Reshaping a minibinder against a Bacillota acyltransferase

The surface this binder covers is a patch of short β-strands and connecting loops on an acyltransferase from Bacillota. It offers backbone groups for hydrogen bonding, alongside hydrophobic and polar side chains.

Target sequence, possibly one domain of the enzyme: MTHDYSWSVLKRKYGYIYGNQRKTVIGNNVFIGWGATILGGSQVGDNVIIGANAVVSGHVDSDSVYAGNPAKKLMTLDEFRVKREKKQLEEAKDVVLEYKRRFNKMPPESELDEYFFLFRKDDNLSAFKEKMELMRNYNVSKKTIQTHKTRFKDYQDFLNYCLKEE

Starting binder, 68 residues: GAVSVRLRFRDRDGREYVAIIQVDADGNASFSSADPAQGSVWIDRSELTDEQMERLRDEYGIVLRRPS

Backbone model:
Amino acid sequence: MTHDYSWSVLKRKYGYIYGNQRKTVIGNNVFIGWGATILGGSQVGDNVIIGANAVVSGHVDSDSVYAGNPAKKLMTLDEFRVKREKKQLEEAKDVVLEYKRRFNKMPPESELDEYFFLFRKDDNLSAFKEKMELMRNYNVSKKTIQTHKTRFKDYQDFLNYCLKEE
Amino acid sequence: GAVSVRLRFRDRDGREYVAIIQVDADGNASFSSADPAQGSVWIDRSELTDEQMERLRDEYGIVLRRPS
Repeated sequence: MTHDYSWSVLKRKYGYIYGNQRKTVIGNNVFIGWGATILGGSQVGDNVIIGANAVVSGHVDSDSVYAGNPAKKLMTLDEFRVKREKKQLEEAKDVVLEYKRRFNKMPPESELDEYFFLFRKDDNLSAFKEKMELMRNYNVSKKTIQTHKTRFKDYQDFLNYCLKEE
Repeated sequence: GAVSVRLRFRDRDGREYVAIIQVDADGNASFSSADPAQGSVWIDRSELTDEQMERLRDEYGIVLRRPS
């Protein structure tokens, strides 16, 4: 039984003028959003984010974010990192301000556990260690934390930042 | 027709999942998770055995490139 596909249209119309379709190559550290399709023969680089439902063909640059159908480069990975860091800071500030609004006092540090990297050094990592071990990147993350310059000196410094814009 | 490949990965949160790669006759690959609540997949060569890599290459035309 012959399956119909787009390449078959050309084969039936024009005969056997078909090269072997080159292999699809996917680089290292590639995130593929839900429902995305990588067309045969595509060449995807390293450190790439492919958005949900994207349809990828041809060459995809390393260190980039692609989305859409057909997929287009939206930004570099560094631009995406900056955008996410800014958004995470905004989200963390919103947690503080909402807690203060609801309870008329500053949140304890535990309310900001998901944003600990903004203000916490690595000496107090027990709950974080468990989460990192689940992600199978503990050794890399521990080194990064130990050498990481936090955005704020400590939790109080972060809280002071959040309050300057009340 | 289309062929499904099932591979075990870990996501960025460290949860284990089964990625489903459906490869059609044109070599187009679609990616999903076997968990219907989680559809996105992470591709990292360090999460695969050499045998899985060879199977992807030889049977399905998909090459996961070694880190440079």

The starting binder meets this patch mainly through its third, fourth and fifth strands. Each step makes one or more substitutions in the running best and is compared with it. All structures and binding outcomes here are computed, and none is measured.

1. Problem: If Q38G+R45M were the only difference from the starting design, would binding stay the same? Solution: No, it is predicted to decrease. In the binder's loops, Q38 has no steady target contact, while R45 hydrogen bonds through its backbone to target N28. The variant cannot be placed reliably, so its contacts are unknown. Glycine adds flexibility and methionine removes a charge, and either could contribute. The starting design stays.

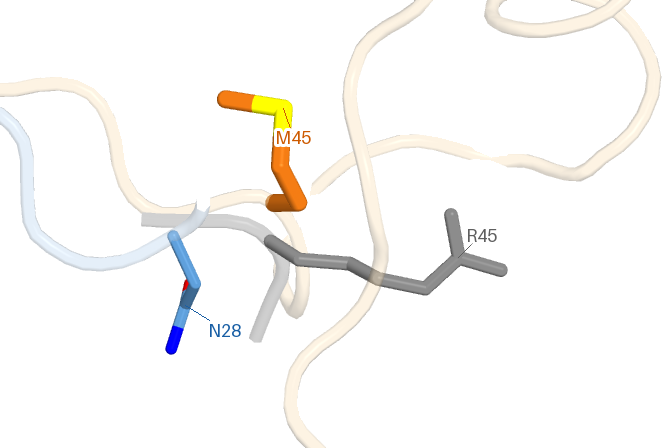
R45M beside target N28, with the old side chain in gray, the new one in orange and the target's residues in blue. Only one of the repeated predictions is pictured each time, with dashes for its possible hydrogen bonds; only those that persist from model to model count as bonds in the text.

2. Problem: Would you expect V5A+S30T to loosen the binder's hold? Solution: No, the modelled hold tightens. Binder position 5, in the first strand, has no steady target contact as valine or alanine. In the third strand, T30 grazes target A36 and T37, just as serine does. Threonine's branched side chain generally suits strands, which may help, but the contacts do not explain the gain. Binder A25 even loses its packing against target Y5, as does binder I43 against target V30. Both substitutions are carried forward.

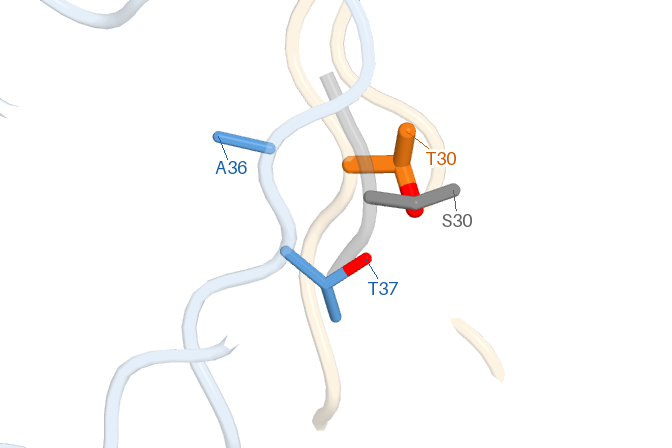
S30T with target A36 and T37.

3. Problem: Does L64F+R66L+P67V reduce how well the binder holds on? Solution: Yes, the predicted hold is reduced. In the binder's fifth strand, F64 rests against target I26 much as leucine does. In the tail, L66 loses arginine's light touch on target N28, and V67 only brushes that residue where proline packs against it. Binder I62 gains contact with target I26, while binder V63 loses its packing on target V25. A looser tail may be the cost, though no substitution is isolated. None is kept.

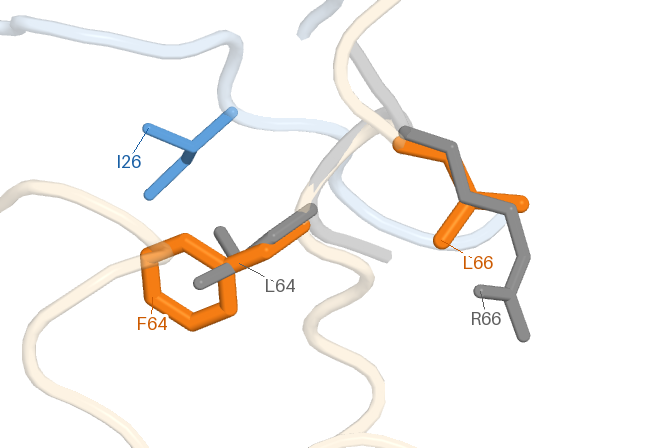
L64F and R66L, shown with target I26.

4. Problem: Does R65F give the target a stronger partner than the running best? Solution: No, a far weaker one is predicted. Binder R65, just past the fifth strand, makes backbone hydrogen bonds with target I26 and N28 and lies against target G27. It also bonds to the backbone of target V44 and forms a salt bridge with target D46. Phenylalanine's ring has neither charge nor hydrogen bond donors, which plausibly explains why the variant finds no convincing fit. R65 stays.

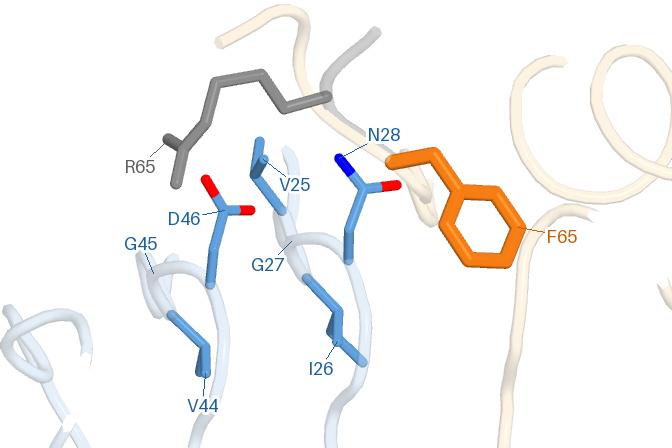
R65F among target residues including I26, G27, N28, V44 and D46.

5. Problem: Is binding lower or higher after W42M? Solution: Much lower, by prediction. In the binder's fourth strand, W42 hydrogen bonds to target N29 and packs against both N29 and target M135. With methionine, the binding arrangement becomes uncertain. A flexible hydrophobic chain apparently cannot stand in for tryptophan's broad, rigid ring and its hydrogen bond donor. W42 stays.

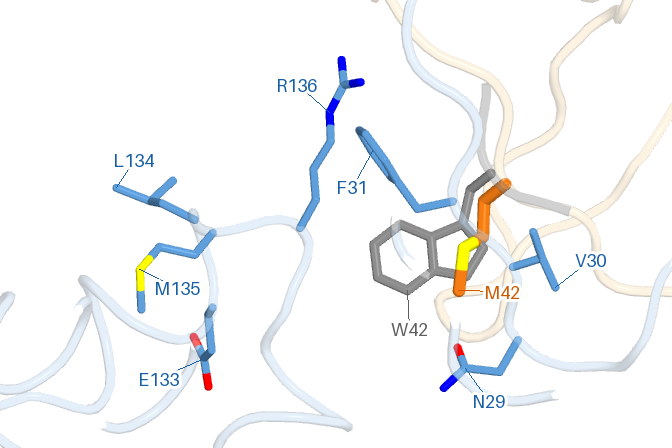
W42M with target N29, V30, F31 and the stretch from E133 to R136.

6. Problem: Would the R12H variant bind better or worse than the running best? Solution: Worse, in the model. Binder R12 sits in a loop and skims target N139 and V140, whereas the shorter, mostly neutral histidine skims target M135. Such faint contacts do not account for the loss, and the substitution is dropped.

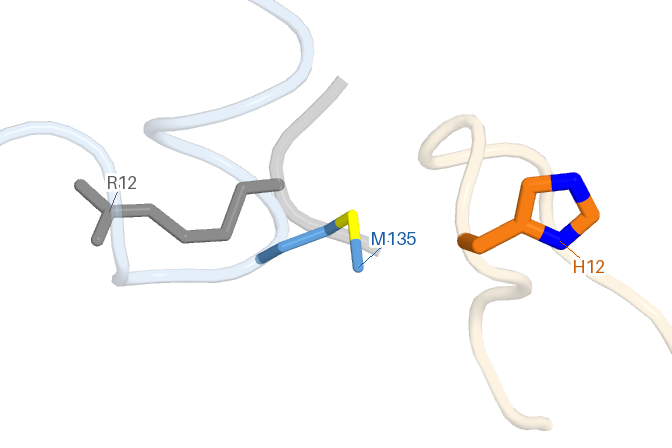
R12H near target M135, with the old binder laid onto the new pose.

7. Problem: If Q38Y were the only change, would binding remain the same? Solution: No, it is expected to decrease. Neither glutamine nor the larger, aromatic tyrosine makes a lasting target contact from this binder loop, so the contacts offer no explanation. Q38 stays.

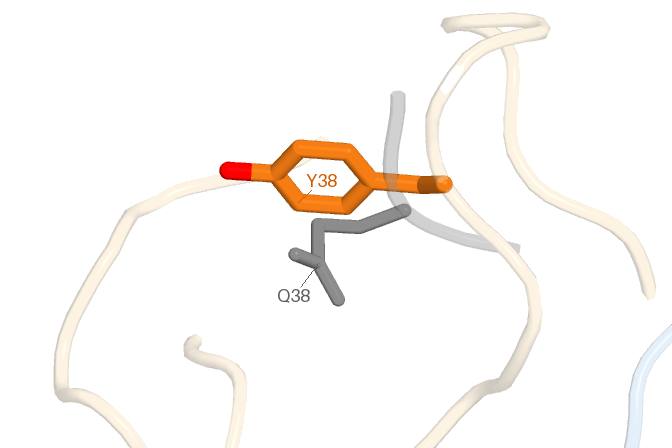
Q38Y, with no target residue close enough to be drawn.

8. Problem: Would you expect S33A+G39P to loosen the hold on the target? Solution: Yes, the predicted hold loosens greatly. Beforehand, binder S33 in the third strand has no steady target contact, and binder G39 in the following loop just reaches target W34. Alanine removes a hydroxyl and proline restricts the backbone, but the variant has no dependable pose to show what either does. The pair fares badly in this sequence, and the running best is unchanged.

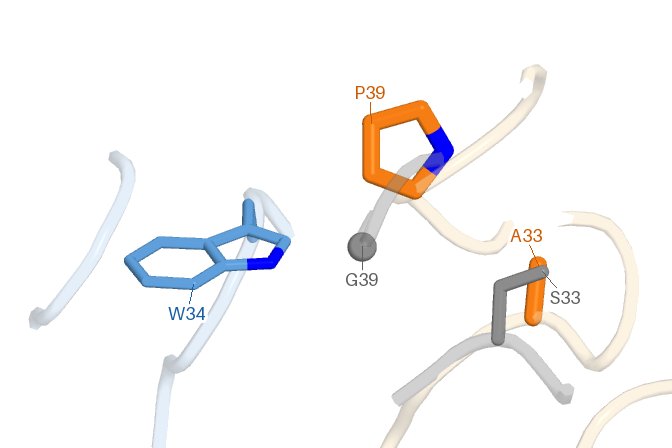
G39P and S33A with target W34.

9. Problem: Does A29V+R45W weaken the binder's grip? Solution: Yes, the computed grip is far weaker. Binder A29, in the third strand, pairs its backbone with that of target I38, while binder loop residue R45 lightly touches target N28. Both replacements add bulk, and the resulting complex is uncertain. Valine might crowd the strand pairing, but its effect cannot be separated from tryptophan's. Neither is kept.

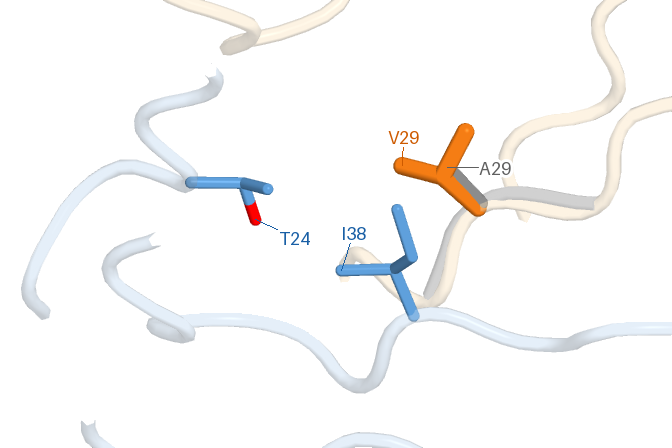
A29V with target T24 and I38.

10. Problem: Does D13W+Y17D make the binder a stronger partner? Solution: No, it is modelled as a much weaker one. Binder loop residue D13 grazes target Y138 and N139, and binder Y17, in the second strand, has no steady target contact. No trustworthy placement emerges for the variant. Tryptophan could crowd the edge of the interface, or aspartate, a poor strand former, could unsettle the binder's fold. Both are discarded.

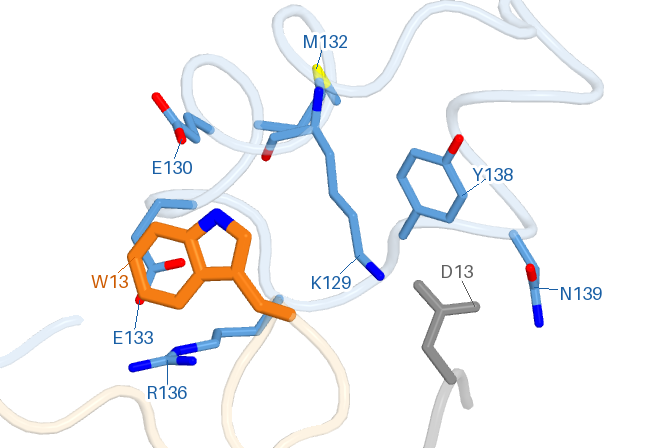
D13W near target residues including E133, R136, Y138 and N139, with the variant laid onto the earlier design's pose.

11. Problem: Is binding lower or higher after R15L+F31G? Solution: Predicted binding is far lower. Binder F31 reaches from the third strand into a hydrophobic cluster of target I26, I32 and I38, while binder R15, in the second strand, makes no lasting contact. The variant's position on the target is unresolved. Removing the ring from that cluster is the likelier cause, although R15L may contribute. Neither is carried forward.

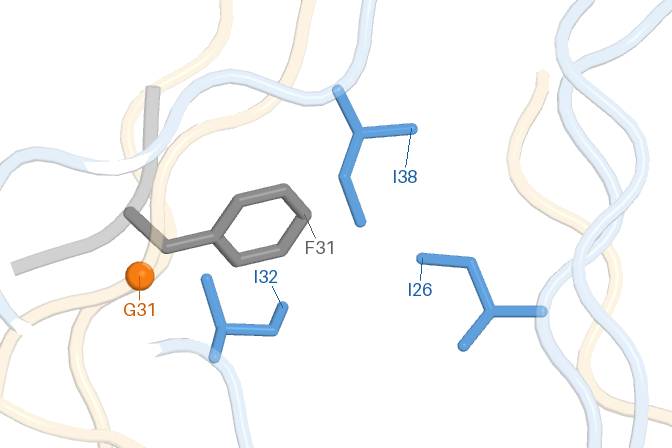
F31G with target I26, I32 and I38.

12. Problem: Would D26L+A29L+D44Y bind better or worse than the running best? Solution: Far worse, according to the prediction. In the binder's loops, D26 brushes target Y5, W7, Q21 and G40, and D44 hydrogen bonds to the backbone of target N29. Binder A29 pairs with target I38. All three become larger and more hydrophobic, and no reliable pose results. Losing aspartate's hydrogen bond or crowding position 29 could each matter. The set is dropped.

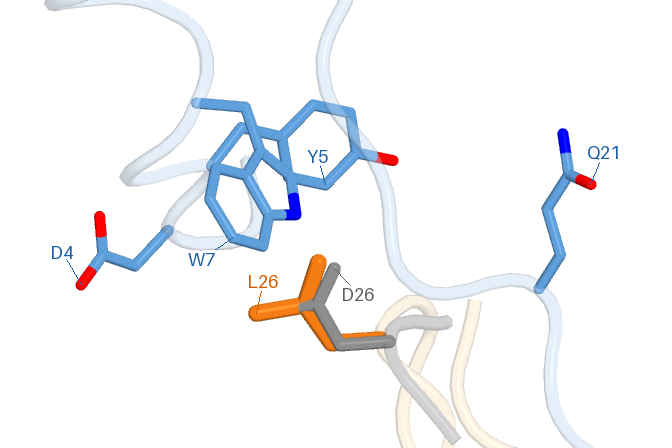
D26L with target D4, Y5, W7 and Q21.

13. Problem: If R12P+G39P+S40G were the only difference, would binding stay the same? Solution: No, it is predicted to increase. Binder P39 packs against target F31 and makes a backbone hydrogen bond with target W34, which glycine only grazes. Next door, binder G40 gives up serine's packing on target F31 and G33 and its bond to the W34 backbone. Binder P12 loses arginine's faint contacts. The third strand gains hydrogen bonds, from binder T30 to target T37 and from the backbone of binder F31 to target G35 and A36. Some packing goes: binder F31 and L64 leave target I26, and binder V63 leaves target V25. Given step 8, a flexible glycine neighbor may be what lets P39 fit, though no variant isolates this. All three are carried forward.

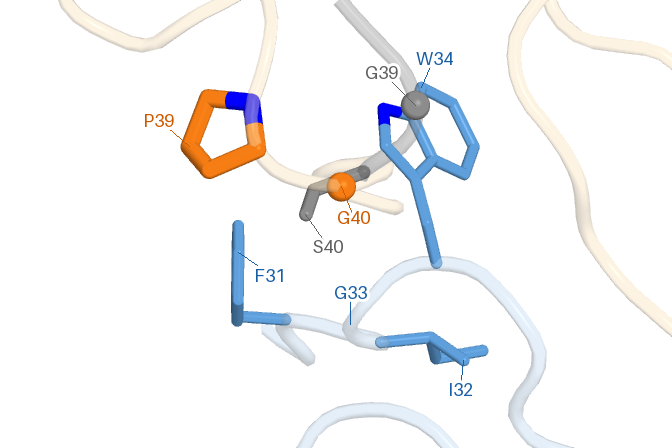
S40G and G39P with target F31, I32, G33 and W34.

14. Problem: Would you expect A29H+S33V+I62N to loosen the hold? Solution: Yes, the modelled hold loosens sharply. In the running best, binder A29 pairs with target I38, binder S33 now rests on target W34, and binder I62 in the fifth strand lies against target I26. The variant cannot be placed with confidence. Asparagine brings a polar group to a hydrophobic contact, while histidine and valine add bulk along the third strand. Any of these could be responsible, and none is kept.

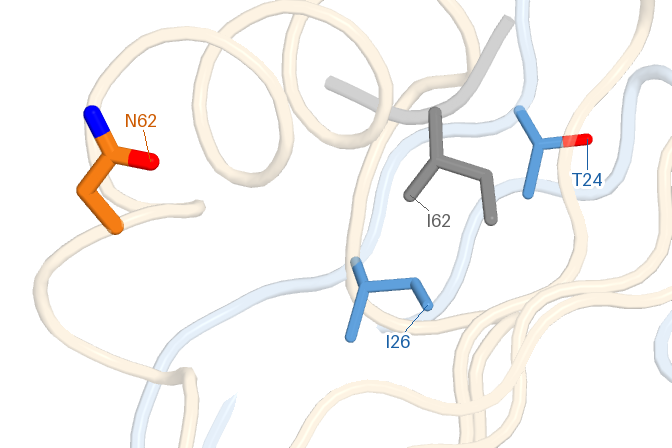
I62N near target T24 and I26, with the variant laid onto the earlier design's pose.

15. Problem: Does G27P+V41A+G61N reduce how well the binder holds on? Solution: Yes, a large reduction is predicted. Binder G27 skims target T24, I38, L39 and G40. Binder V41 pairs with the backbone of target I32 and leans on target W34, and binder G61 pairs with target T24. The new contacts are too uncertain to read. Proline may disrupt the third strand, alanine offers less packing surface, and asparagine may fit the loop less easily than glycine. The running best stands.

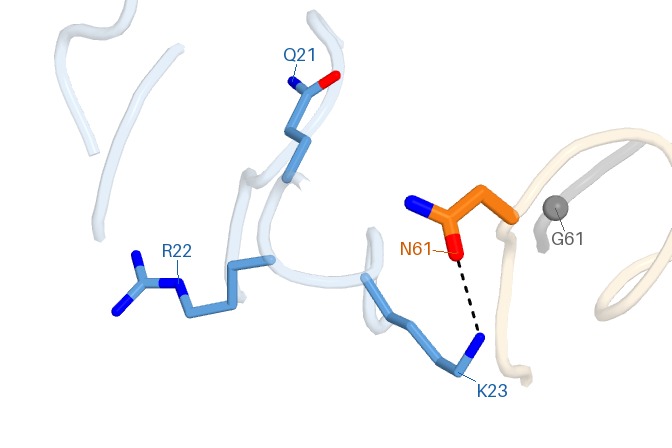
G61N with target Q21, R22 and K23.

16. Problem: Does S33A give the target a stronger partner than the running best? Solution: Yes, a stronger one is predicted. Both serine and alanine at binder position 33 sit against target W34, and a plain methyl group probably suits that ring better than a hydroxyl does. The gain comes even though binder R65 loses its salt bridge with target D46. S33A is kept, so both substitutions from step 8 are now present: their effect depends on the rest of the sequence.

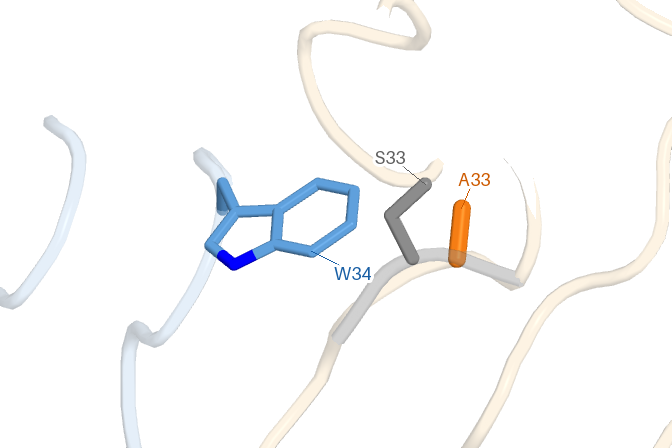
S33A beside target W34, with the old binder laid onto the new pose.

The overall best design comes from step 16. It carries V5A+R12P+S30T+S33A+G39P+S40G, has a confidently modelled interface and is predicted to bind far better than the start.

Final binder: GAVSARLRFRDPDGREYVAIIQVDADGNATFSAADPAQPGVWIDRSELTDEQMERLRDEYGIVLRRPS

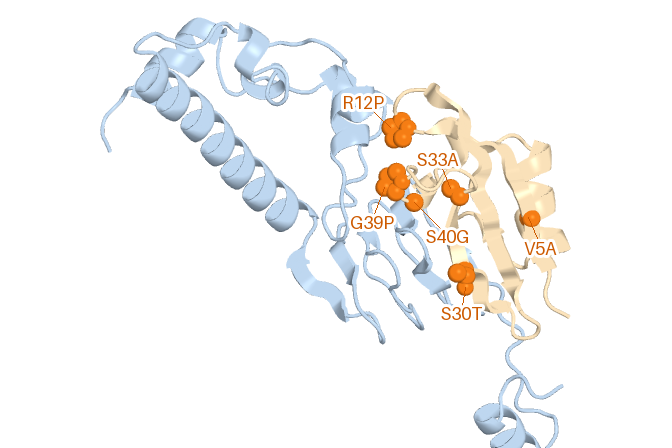
The whole final complex, with the target in pale blue, the binder in pale orange and the side chains that differ from the start as orange spheres.

What does this target want from a binder? The predictions favor backbone pairing along its strands. Binder A29 and F31 pair with the target between G35 and I38, binder P39, V41 and I43 between target N29 and W34, and binder G61, V63 and R65 with target T24 and I26.

Among the binder's side chains, single substitutions support tryptophan at 42 against target N29, a small nonpolar alanine at 33 against target W34, and arginine at 65, whose hydrogen bonding may matter more than its salt bridge. Grouped substitutions suggest, less firmly, hydrophobic residues at 31 and 62 for the target's isoleucines, hydrogen bonding threonine at 30 and aspartate at 44, and proline at 39 followed by glycine.

The predictions argue against trading binder W42 for methionine or R65 for phenylalanine, and probably against removing the ring of binder F31. Every variant that enlarges binder A29 also fares far worse, though always alongside other changes. Even binder positions with little or no target contact need care, since R12H and Q38Y each lower predicted binding on their own.